# Nanobody recognition of a Neisseria phage associated protein

The target, a phage associated protein from Neisseria: MKTSTVVFGGFFMADNGERIQIPVLENPDIREINYFFSVSNFEKKAGVLVFRIIPEPKFGNTELTIYFEEGCYLPMIQTILEDGDIEVKNLKTENYSGKAREILGDSYPIEHTSKNISAIQNIISEFIRQKQTPAPMV

The starting nanobody: EVQLVESGGGLVQPGGSLTLSCAASGFTFSIYIMGWYRQAPGKKRELVAGVTFSGNTLYMDSVKGRFTISRDNAKNSVYLQMNSLRAEDTAVYYCAADDGFTGLPNYWGQGTLVTVSS

The site centres on a helical stretch of the target carrying R31, E32, Y35 and V39, together with the loop from P23 to D29 that precedes it. The nanobody's CDR2 faces the loop and E32, CDR1 meets Y35, CDR3 lies along the helix, and framework residue L47 rests on V39. Residues are numbered sequentially along each chain, not by an antibody scheme.

Every structure and change in binding described here is a computed prediction, with no measurement behind it. Each mutant is compared with its parent, the best design up to that point.

## F to W at position 101

Changing F to W at position 101, in CDR3, improves predicted binding, and the mutant becomes the parent. Both rings lie against the target's R31. The larger indole probably offers the arginine a broader, more electron-rich face.

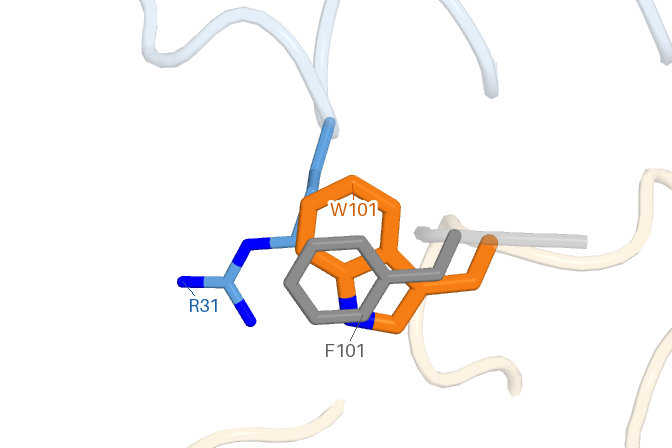
F to W at position 101 beside target R31, with the old side chain gray, the new one orange and target residues blue. Each close-up shows one of several predicted models, with close polar atoms joined by dashes; the text follows the consensus of the predictions, so the two can differ.

## T to K at position 52

With T to K at position 52, in CDR2, the mutant ranks far worse. T52 sits against the target's E32 and hydrogen bonds to it, whereas the lysine mutant cannot be placed reliably. Although its charge complements glutamate, lysine may be too long for so close a contact.

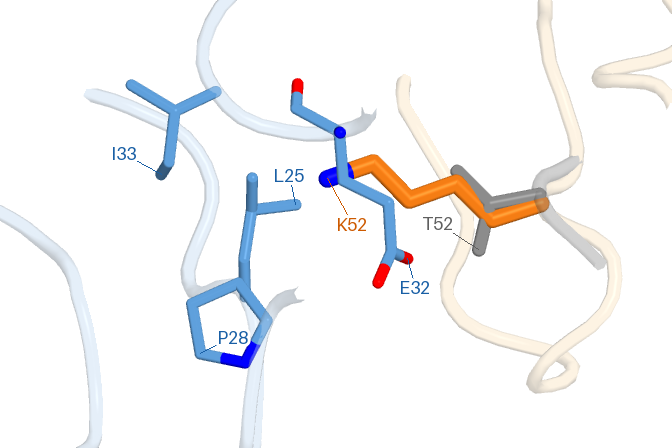
T to K at position 52, overlaid on the parent's pose, with target L25, P28 and E32.

## I to F at position 33

The mutation I to F at position 33, in CDR1, greatly reduces predicted binding. The parent's isoleucine rests on the target's Y35, and with phenylalanine no convincing complex emerges. A rigid ring may fit poorly beside the tyrosine.

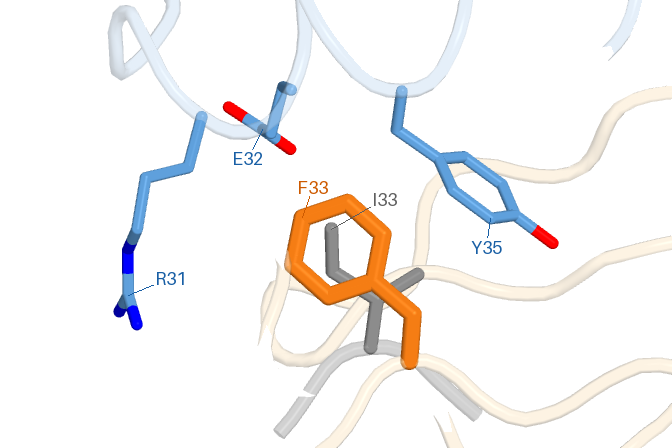
I to F at position 33, with target R31, E32 and Y35.

## G to Y at position 100

A nanobody with G to Y at position 100 is far less likely to bind, by the model. This CDR3 glycine only grazes the target's R31 and N34, and the mutant has no dependable binding geometry. The loop may need glycine's flexibility, or may pass too near the helix to admit a ring.

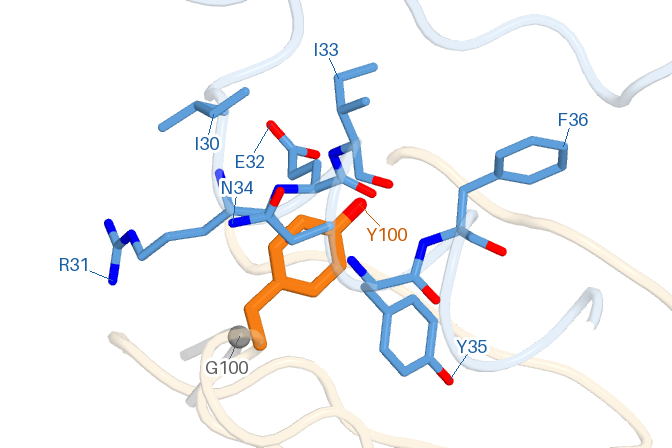
G to Y at position 100, overlaid on the parent's pose, with target residues I30 to F36.

## G to L at position 50

Predicted binding falls sharply with G to L at position 50, in CDR2. The glycine makes only glancing contact with the target's Y35, and the mutant's placement is uncertain. Leucine probably takes up room that the tyrosine needs.

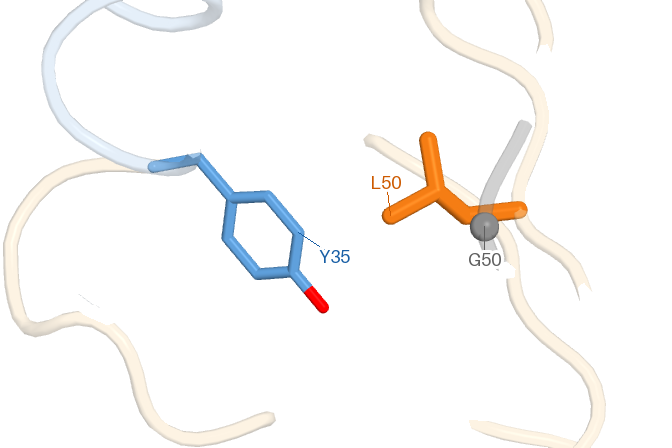
G to L at position 50, with target Y35.

## N to Q at position 56

The mutant with N to Q at position 56, in CDR2, ranks far worse. N56 touches the target's L25 and hydrogen bonds to both E32 and the backbone of E26. Glutamine yields no trustworthy pose, perhaps because its extra methylene carries the same amide past those partners.

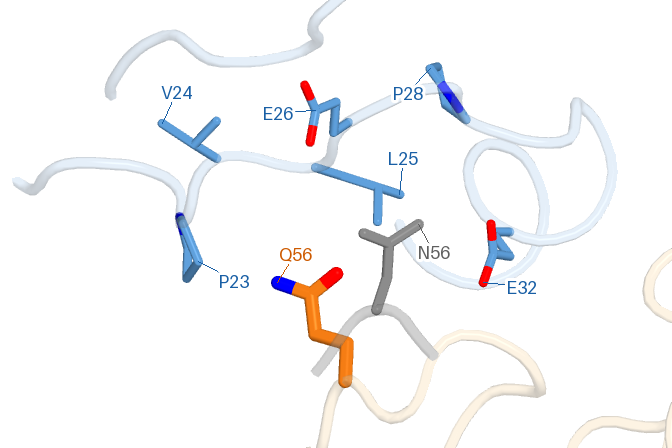
N to Q at position 56, with target L25, E26 and E32.

## L to A at position 58

Changing L to A at position 58, in CDR2, strongly reduces predicted binding. In this parent, leucine lies against the target's L25 and Y35. The mutant finds no well-defined pose, plausibly because a methyl group cannot span these nonpolar surfaces.

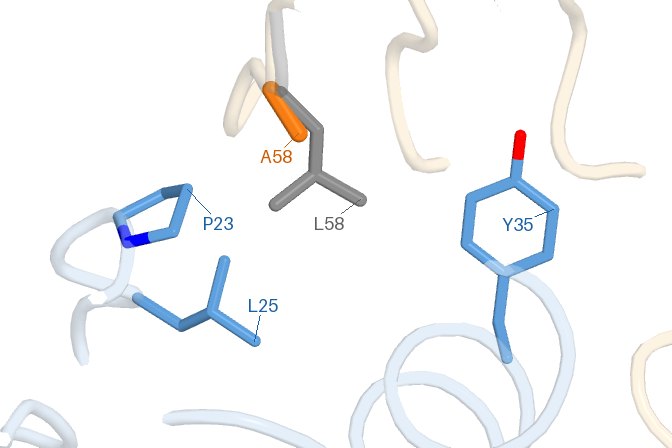
L to A at position 58, overlaid on the parent's pose, with target P23, L25 and Y35.

## T to N at position 52

With T to N at position 52, the nanobody is much less likely to bind, by the model. Asparagine could in principle replace threonine's hydrogen bond to the target's E32, yet no reliable complex is found. Taken with the lysine mutant, this suggests that threonine's compact, branched shape matters alongside its polarity.

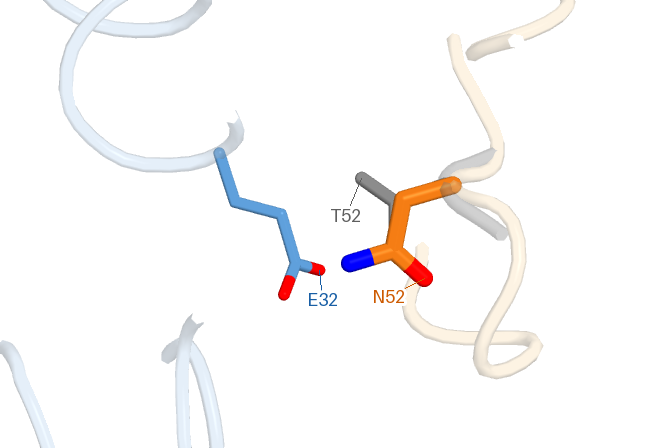
T to N at position 52, overlaid on the parent's pose, with target E32.

## S to K at position 54

The mutation S to K at position 54, in CDR2, ranks better and is carried forward. Serine hydrogen bonds to the target's E32. Lysine instead lies along E32 and hydrogen bonds to the backbone of N27. This position appears to have room for a long side chain, and a positive charge should suit the acidic surroundings.

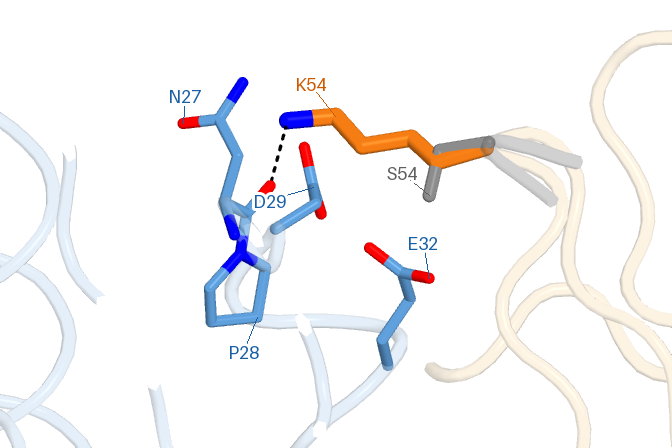
S to K at position 54, with target N27, D29 and E32.

## N to W at position 56

Predicted binding improves with N to W at position 56, and this mutant becomes the parent. Tryptophan gives up asparagine's hydrogen bonds but covers the target's F8, P23, L25 and F36, and forms its own hydrogen bond to the P23 backbone. Elsewhere, the nanobody's K54 gains a salt bridge with target E32, while its G103 loses a backbone hydrogen bond to target S38. Burying the hydrophobic patch probably repays the lost bonds in a way glutamine cannot.

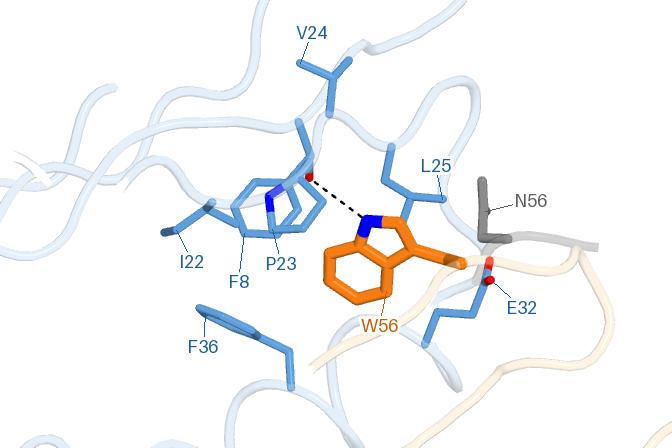
N to W at position 56, with target F8, P23, L25 and F36.

## L to M at position 58

The mutant with L to M at position 58 ranks worse. Leucine now contacts the target's P23, Y35 and F36, while methionine keeps only the two aromatic residues. An unbranched chain seems to fill this space less completely.

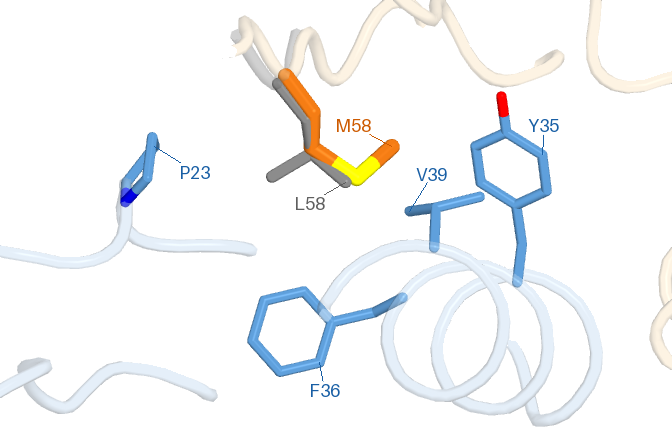
L to M at position 58, with target P23, Y35 and F36.

## L to G at position 104

Changing L to G at position 104, in CDR3, leaves predicted binding essentially unchanged. Neither residue makes lasting contact with the target, which probably explains the indifference. The parent keeps leucine.

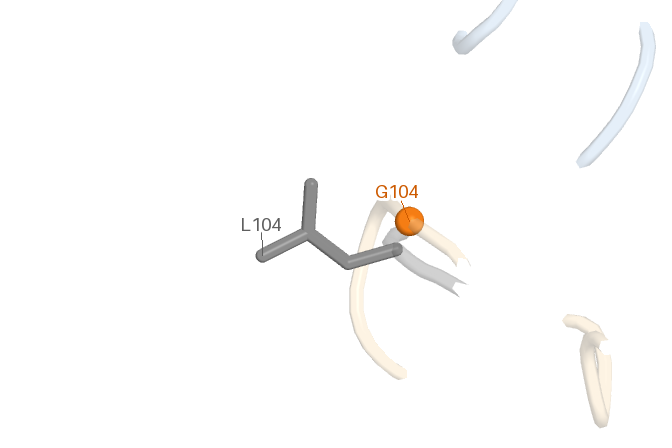
L to G at position 104, with no target residue near enough to be drawn.

## I to D at position 31

With I to D at position 31, in CDR1, the mutant ranks about level with the parent and is not adopted. Isoleucine hydrogen bonds through its backbone to the target's R31, whereas aspartate only brushes that residue. No salt bridge appears despite the opposite charges, so this side chain seems to matter little.

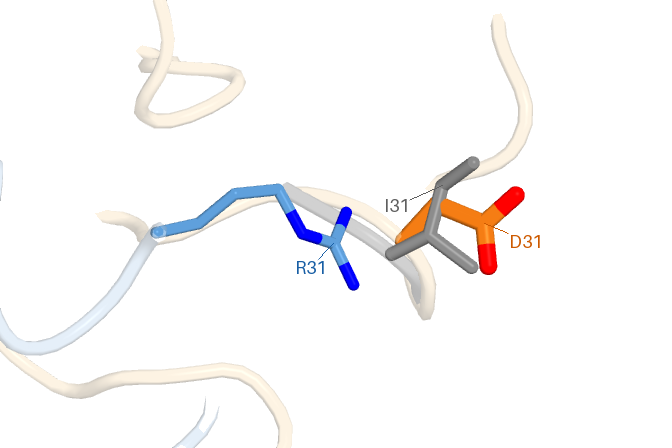
I to D at nanobody position 31, with target R31.

## L to W at position 58

The mutation L to W at position 58 reduces predicted binding. Tryptophan leaves leucine's partners for the target's F12, V39 and S40, and hydrogen bonds to the V39 backbone. The nanobody's W56 trades target F8 for Y35, and its G103 regains the bond to S38. Its K54 loses the E32 salt bridge and its D98 parts from Y35. The bulky ring apparently shifts the interface at a cost greater than the gains.

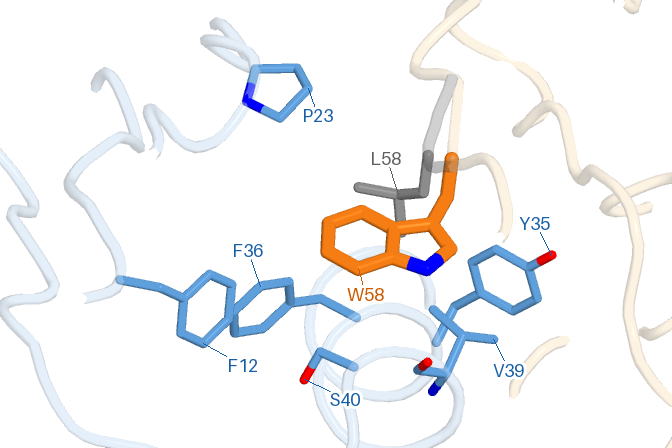
L to W at position 58, with target F12, P23, Y35, F36, V39 and S40.

## L to F at position 58

A nanobody with L to F at position 58 is far less likely to bind, by the model. Phenylalanine keeps the target's Y35 and F36 but exchanges P23 for V39. The nanobody's W56 also loses P23, while gaining contact with E32. Releasing the proline may contribute, though the contacts do not explain why the penalty exceeds tryptophan's.

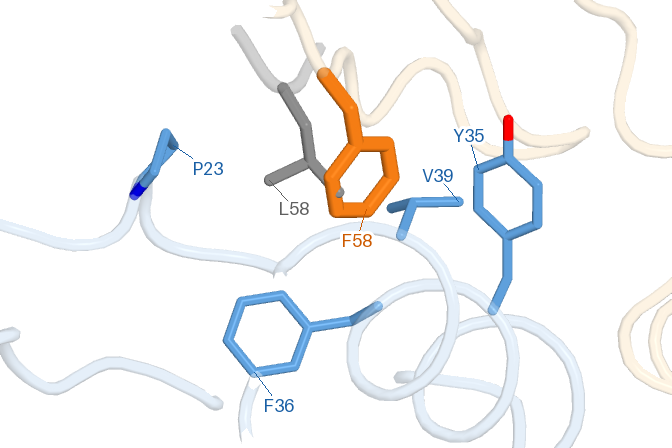
L to F at position 58, with target P23, Y35, F36 and V39.

## W to F at position 56

Predicted binding is greatly reduced by W to F at position 56. The smaller ring still meets the target's P23, L25 and F36, but misses F8 and has no NH to donate to the P23 backbone. The nanobody also loses the K54 salt bridge and the contacts of L58 with target P23 and D98 with target Y35. The indole thus appears to steady the wider interface.

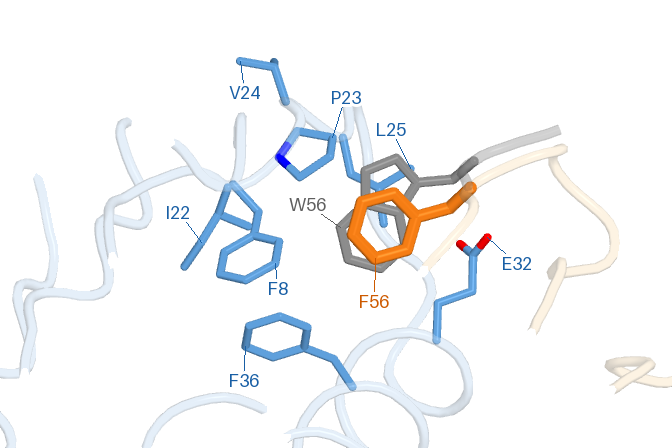
W to F at position 56, with target F8, P23, L25 and F36.

## I to M at position 33

The mutant with I to M at position 33 ranks about the same, so isoleucine stays. Methionine keeps the contact with the target's Y35 and adds one with R31, to no evident benefit. A flexible nonpolar chain seems to fit where phenylalanine's ring does not.

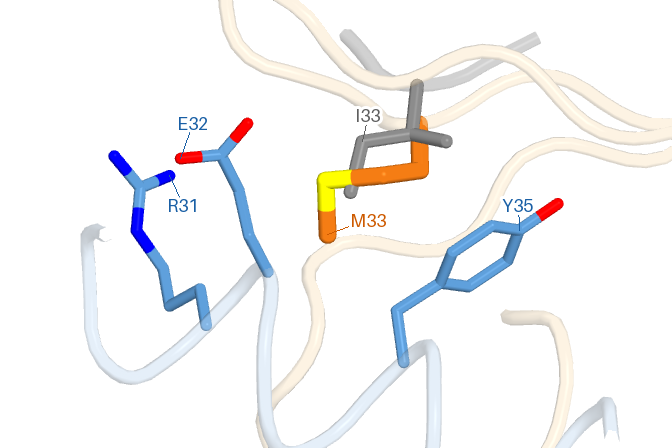
I to M at position 33, with target R31, E32 and Y35.

## G to W at position 50

With G to W at position 50, the mutant ranks far worse. Glycine's light touch on the target's Y35 gives way to a complex that cannot be modelled with confidence. As with leucine here, crowding is the likely cause.

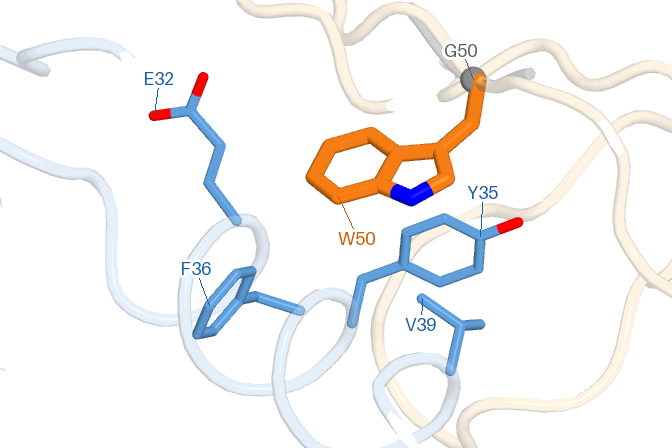
G to W at position 50, with target E32, Y35, F36 and V39.

## What the target asks of a binder

The best design of the series: EVQLVESGGGLVQPGGSLTLSCAASGFTFSIYIMGWYRQAPGKKRELVAGVTFKGWTLYMDSVKGRFTISRDNAKNSVYLQMNSLRAEDTAVYYCAADDGWTGLPNYWGQGTLVTVSS

It carries F to W at position 101, S to K at position 54 and N to W at position 56. It ranks far better than the start, and its interface is predicted with moderate confidence.

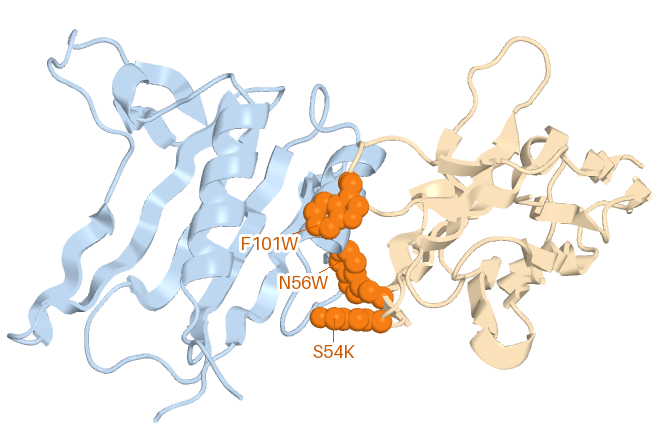
The whole final complex, with the target pale blue, the nanobody pale orange and side chains that differ from the start as orange spheres.

The predictions favor a binder whose CDR2 engages both an acidic spot and a hydrophobic patch. Around the target's E32, they prefer a compact threonine at position 52 and a long, positive lysine at 54. Over the target's F8, P23, L25 and F36, they prefer tryptophan at 56, which combines breadth with a hydrogen bond donor. Beside it, leucine at 58 outranks smaller, unbranched and aromatic replacements.

Along the helix, the predictions favor tryptophan at 101 against the target's R31, and isoleucine or methionine at 33 against Y35. Nanobody positions 31 and 104 tolerate the mutations tried. The changes to avoid, by the model, are bulk in place of the glycines at 50 and 100, phenylalanine at 33, lysine or asparagine at 52, and glutamine or phenylalanine at 56.